# Reading a nanobody interface on a PTS EIIB domain

An asparagine sits right after a cysteine in one loop of a PTS EIIB type-3 domain-containing protein from Bacillota, offering an amide that can both donate and accept hydrogen bonds. That protein was the target of this nanobody design run. All structures here were generated by modelling, and their effects on binding were predicted rather than measured.

Target sequence: MKEVLLLCNAGMSSSMIAKKITELLQKKGEDINVTSTTAMANESLFDEKHYDLLLISPQVRMLFNDIKKIADQNNSNIAQVTFDAYAPTPIALEKLSKIILENI

Starting nanobody: QVQLVESGGGLVQPGGRLRLSCAASGFTNNNFLIQWYRQSPGTERELVAAILWSSGKTDYGDSVKGRFTISRDNAKTTVYLEMNSLKPEDTATYYCSALYRDGQYWGRGTQVTVSS

Co-folded model of the target and the binder:
């Protein structure tokens, strides 16, 4: 199973997006799990778990290069989520699935 | 405990200027992100501007880029939003938000009304 971590603001939308995209990927036959956490979490992201891909939500896009340093140090990929891919709607979730599959 | 208090809202004419302040407290380190959001009735909150406290790095929403400037005063732990060339479309409640450690924190908001 591949693990994807969505770095975002702490909010209902990010939890819902992580759940819905996991369901969509499983339905597509992809063994990928997506979870979310806040982008400013002070904990080491990789202390307890390896992530194959980090996703940066559009609201925290200014943090991309800082988080990329962490991803590179931990042999993890990183991708930026665009505004049109960051919603719990079918159209946005399909776009998000393409971003995940192209970067994992 | 993180606290955010916005001030500086009011009524201005189109083309006018306002400066919003967000007085922030309760951080134990400099690793926090301050954002301004706005919301009009019947709409979702829209990201307006952001500043990363540790570096001073900023970001702006497309609708305000070039008209609004976010800045900070390190000594006061205060973030400012300078709003220039205001339009009726900028009418909204403006919220200060902090992303810190494991959470997101919100102020109560300040009203900005742009009307002739």

Numbering runs sequentially along each chain, with no antibody scheme. The asparagine is the target's Asn9, and the site also includes the loop around Met40 and a helix carrying Arg61, Met62, Leu63 and Asp66. Each variant was built on the working design, the best one so far, and compared with it.

## CDR3 and the target's loops

The predicted effect of L99E on binding was a reduction. In CDR3, Leu99 had packed against the target's Asn9, Thr38 and Met40. Glutamate kept Asn9 and hydrogen-bonded to the Ala10 backbone but let go of the others, and the binder's Arg101 lost its backbone bond to Thr38. A charged group was probably a poor trade for greasy packing.

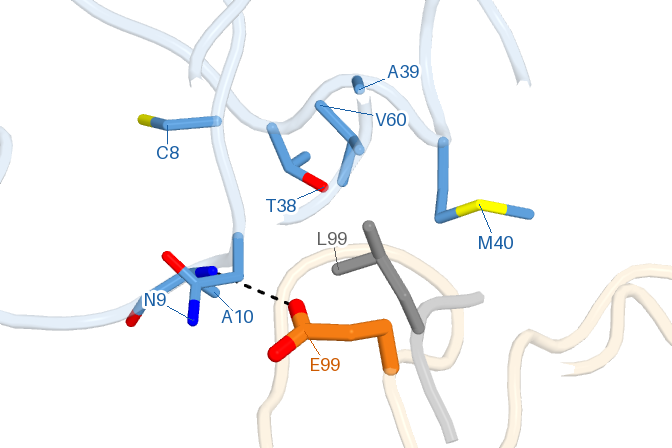
L99E near the target's Asn9, Ala10, Thr38 and Met40, with the old side chain gray, the new one orange and target residues blue. Only one of the repeated predictions is pictured each time, with dashes for its possible hydrogen bonds; the text goes by what most predictions agree on, which may be fewer bonds.

L99F was predicted to hurt binding badly. The model could not place this variant reliably. Phenylalanine is hydrophobic like leucine, so the space among the target's loops may simply not suit a rigid ring.

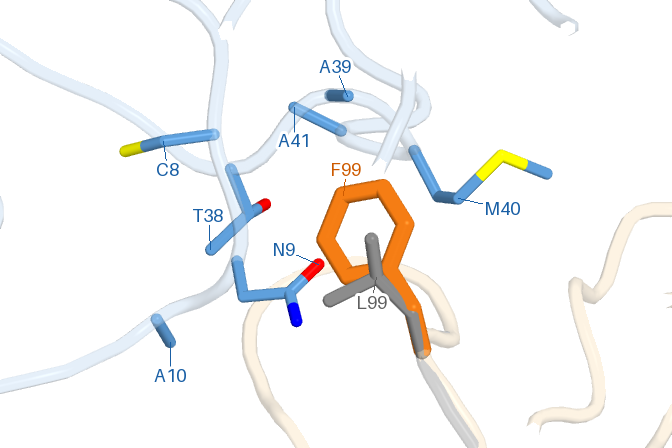
L99F laid onto the earlier pose, near the target's Asn9, Thr38 and Met40.

Against the working design, R101S was expected to bind about equally well. In CDR3, Arg101 had used its backbone to bond with the target's Thr38 and Ala41. Serine only grazed that loop, but the binder's Tyr100 picked up a backbone bond to Thr38, perhaps compensating.

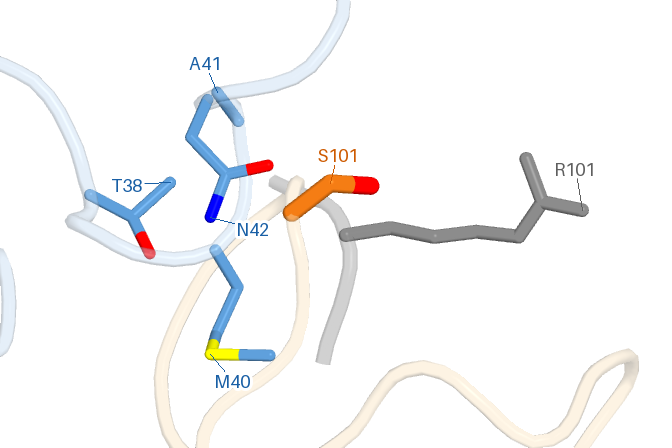
R101S beside the target's Thr38, Met40 and Ala41.

## The face across from Gln59 and the helix

There was reason to expect that Q35T would make binding much weaker. Gln35, in CDR1, had hydrogen-bonded to the target's Asn9 and the backbone of its Gln59. With threonine, no dependable pose emerged. Although polar, it is probably too short to bridge those partners.

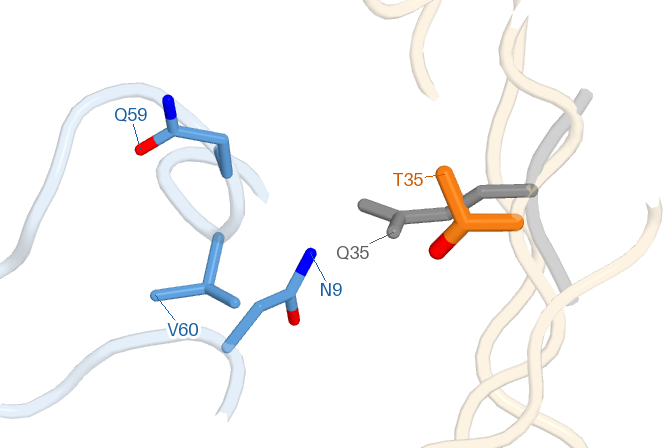
Q35T with the target's Asn9, Gln59 and Val60.

With L33P/L99Y, the nanobody became a far weaker binder in the prediction. Leu33, in CDR1, had rested on the target's Met40 and Met62, and this variant replaced both it and Leu99, leaving the complex uncertain. Proline could distort the strand and tyrosine could crowd the loops, but their effects cannot be separated.

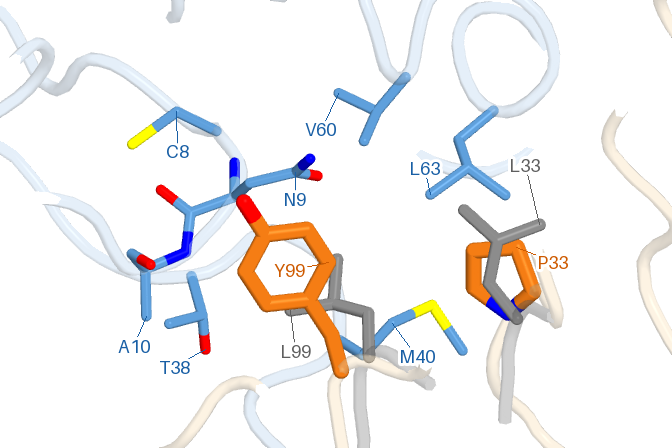
L33P/L99Y laid onto the earlier pose, near the target's Asn9, Met40 and Leu63.

The computed effect of L52R was roughly neutral. In CDR2, Leu52 had packed on the target's Met40 and Leu63. Arginine kept Leu63 and formed a salt bridge with Asp66, while the binder's Lys57 lost its own bridge to that residue. One charge pair apparently replaced another.

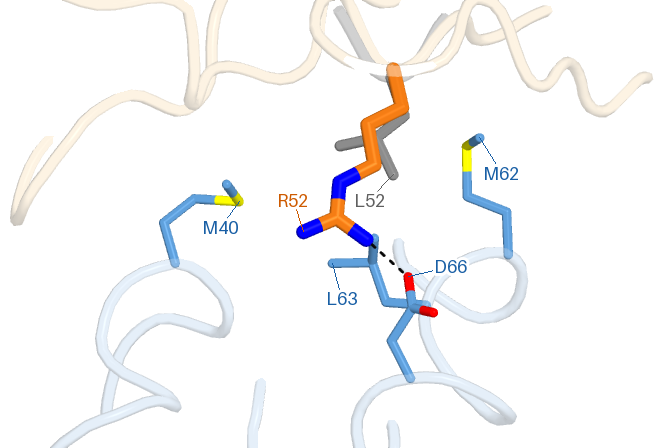
L52R with the target's Met40, Leu63 and Asp66.

Q35L was predicted to hurt binding severely. Again the model found no trustworthy arrangement. Leucine is nearer glutamine's size, but its side chain cannot hydrogen-bond to the target's Asn9 or Gln59. Together with threonine, it suggests that this position needs both reach and polarity.

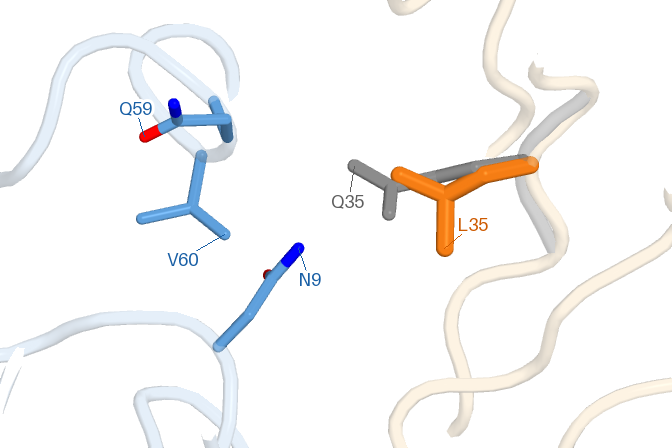
Q35L laid onto the earlier pose, near the target's Asn9 and Gln59.

## Around CDR1 and CDR3

Q104E was modelled as binding about as well as the working design. Like the glutamine before it, this CDR3 glutamate lay against the target's Asn9, and it added a hydrogen bond to the Gly11 backbone. The cost of stripping water from a charge may have cancelled the gain.

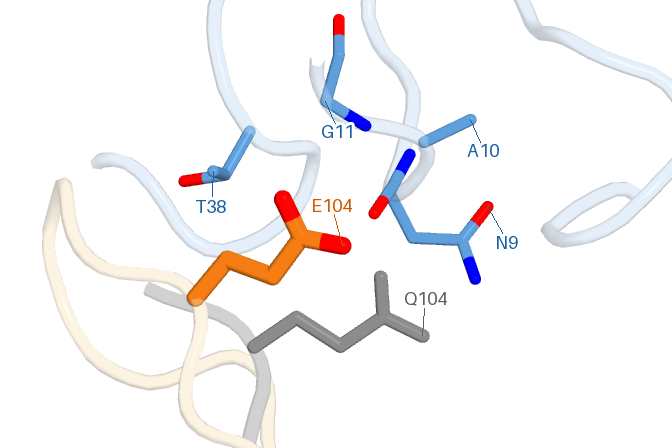
Q104E beside the target's Asn9, Ala10 and Gly11.

The modelling suggested that L33N would make binding much weaker. Leucine's contacts with the target's Met40 and Met62 gave way to an unresolved pose. Asparagine is similar in size but polar, and likely a poor partner for methionines.

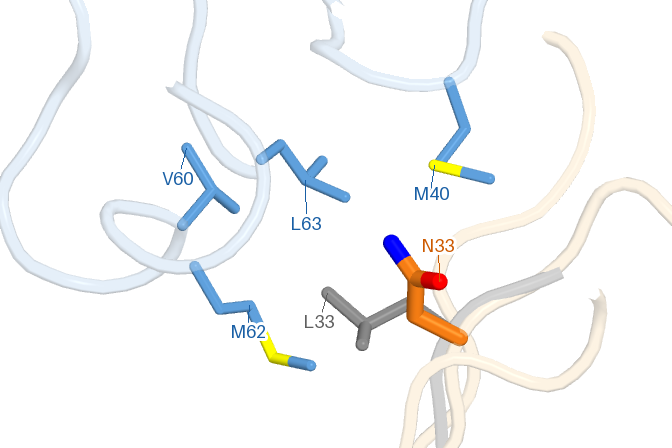
L33N laid onto the earlier pose, near the target's Met40, Met62 and Leu63.

Once N29T was introduced, the nanobody was predicted to be neither much tighter nor much weaker as a binder. Neither residue at this CDR1 position made lasting contact with the target, so there was probably little to lose.

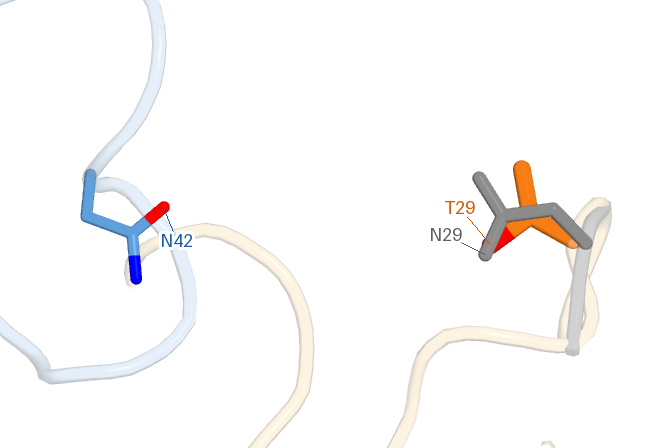
N29T with the target's Asn42.

The predicted effect of R101Y was essentially neutral. Tyrosine preserved arginine's backbone bonds to the target's Thr38 and Ala41. Since serine was also tolerated, the side chain here seemed to matter little.

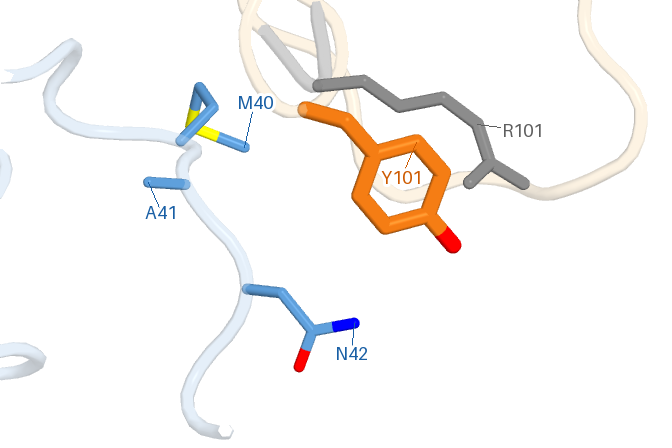
R101Y beside the target's Met40, Ala41 and Asn42.

F32V was computed to be about neutral for binding. Phenylalanine and valine at this CDR1 position both only brushed the target's Met40, so the ring apparently added little.

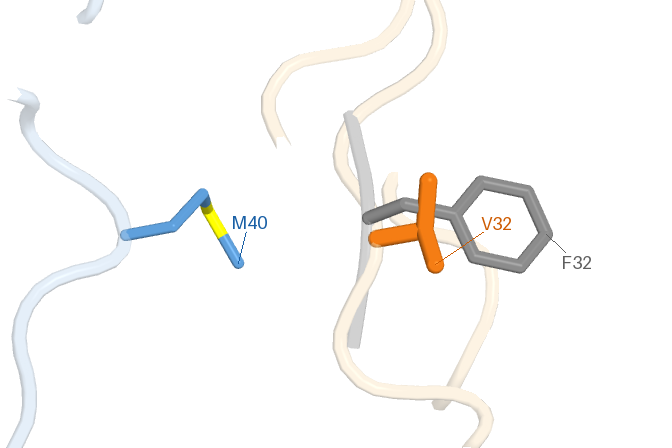
F32V with the target's Met40.

## Around the target's methionines

Compared with the working design, A50P/R101N was predicted to bind far worse. Ala50, in CDR2, had lightly touched the target's Met62, and the variant could not be docked convincingly. Given the earlier tolerance at position 101, a strand-disrupting proline is the likelier cause, though neither edit was tested alone.

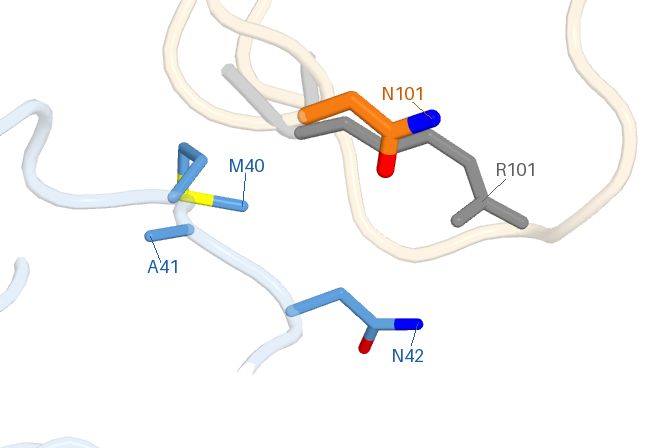
The R101N edit laid onto the earlier pose, near the target's Met40, Ala41 and Asn42.

There was reason to expect that N31Y/G103S would make binding stronger. In CDR1, Asn31 had scarcely reached the target's Met40, whereas tyrosine packed against it and hydrogen-bonded to Asn42. Position 103, in CDR3, only skimmed Thr38 before and after. The contacts point toward the tyrosine, but no variant isolated it. Both edits entered the working design.

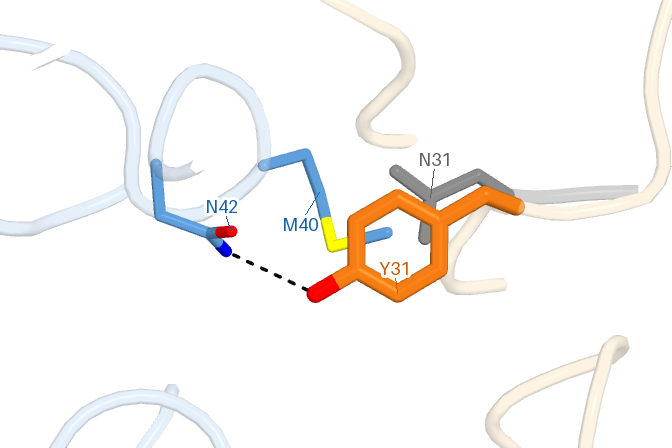
The N31Y edit with the target's Met40 and Asn42.

With L33Q/D102N, the nanobody became a weaker binder in the model. Glutamine still lay against the target's Met40 and Met62, and position 102 in CDR3 remained marginal. However, the binder's Leu52 lost Met40, and its Leu99 and Arg101 lost their contacts with Thr38. A polar residue at 33 may have loosened the fit, as L33N would suggest, though D102N could share the blame.

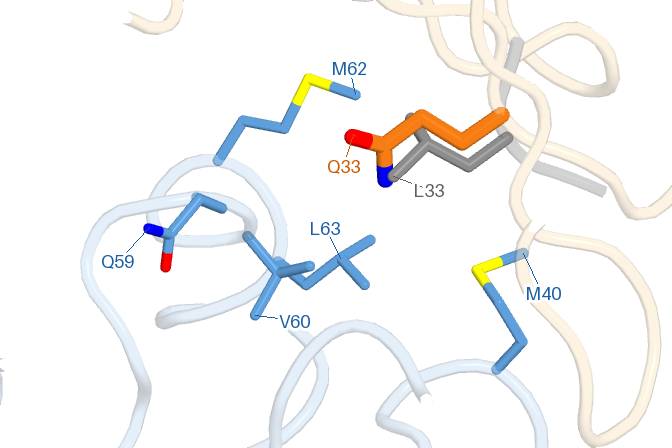
The L33Q edit with the target's Met40, Met62 and Leu63.

The predicted effect of A50H was a large reduction in binding. Histidine packed on the target's Met62, which alanine had hardly touched, while the binder's Leu52 lost contact with Met40. The extra bulk may have disturbed the surrounding fit.

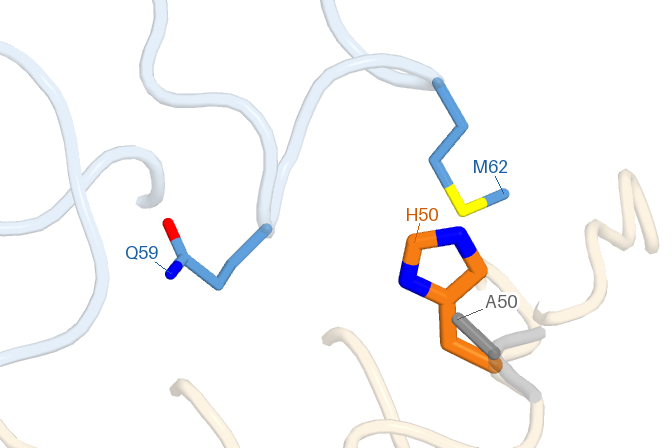
A50H with the target's Gln59 and Met62.

Y31G/A50V was expected to hurt binding greatly. Glycine removed the ring that had met the target's Met40 and Asn42, valine added bulk beside Met62, and no reliable pose resulted. Either edit could be responsible.

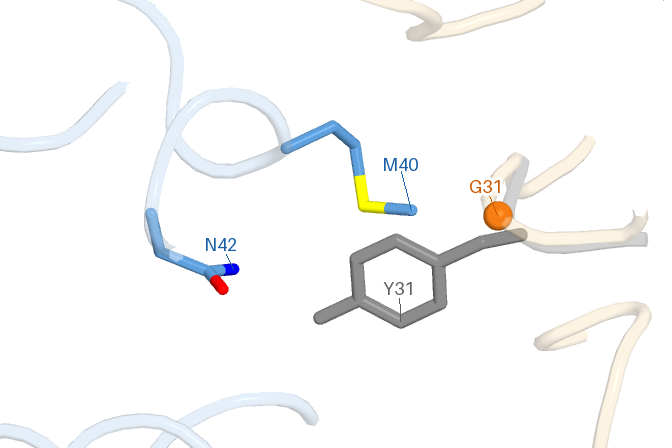
The Y31G edit laid onto the earlier pose, near the target's Met40 and Asn42.

## CDR3 beside Asn9

Against the working design, Q104S was predicted to bind better. Glutamine had merely packed on the target's Asn9, while serine hydrogen-bonded to it. The binder's Tyr31 traded its bond with Asn42 for one with Asp66 and packed on Ala41, and Leu33 reached Leu63. Meanwhile, the binder's Tyr37 lost its bond to Asn9, and Leu52 lost Met40. The smaller side chain may have let the whole face settle differently. The edit was kept.

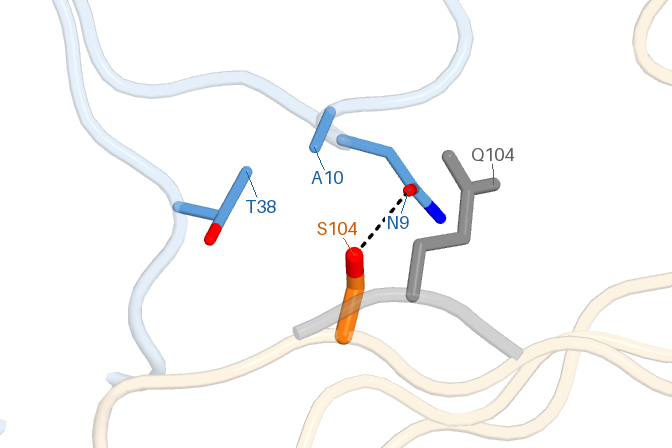
Q104S beside the target's Asn9, Ala10 and Thr38.

## What this target wants

The best design overall carried N31Y/G103S/Q104S. It had a confidently modelled interface and was predicted to bind far better than the starting nanobody.

Final nanobody: QVQLVESGGGLVQPGGRLRLSCAASGFTNNYFLIQWYRQSPGTERELVAAILWSSGKTDYGDSVKGRFTISRDNAKTTVYLEMNSLKPEDTATYYCSALYRDSSYWGRGTQVTVSS

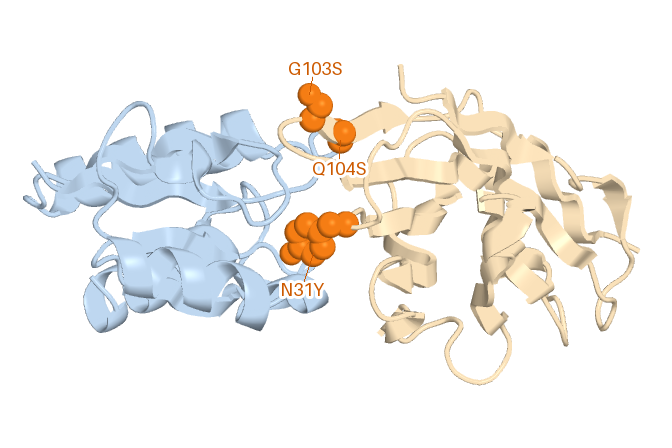
The final complex, with the target pale blue, the binder pale orange and side chains that differ from the start as orange spheres.

The predictions favor neutral hydrogen-bonding partners around the target's Asn9. In the final model these were the binder's Ser97, Ser104 and Gln35, whose reach also took it to the Gln59 backbone. Around the target's Met40, they favor leucines at 33 and 99, with a tyrosine at 31 that can pack and still offer its hydroxyl.

Other contacts went untested or were only indirectly affected. The binder's Asp59 formed a salt bridge with the target's Arg61, which the Tyr60 backbone also bonded. Its framework residues Tyr37 and Leu47 packed on Gln59, and Lys57 lay on Met62.

Binder positions 29, 32, 52 and 101 tolerated the single edits tried. The predictions argue against polar residues at 33, a shorter or nonpolar residue at 35, an acid or aromatic ring at 99, and probably anything larger than alanine at 50.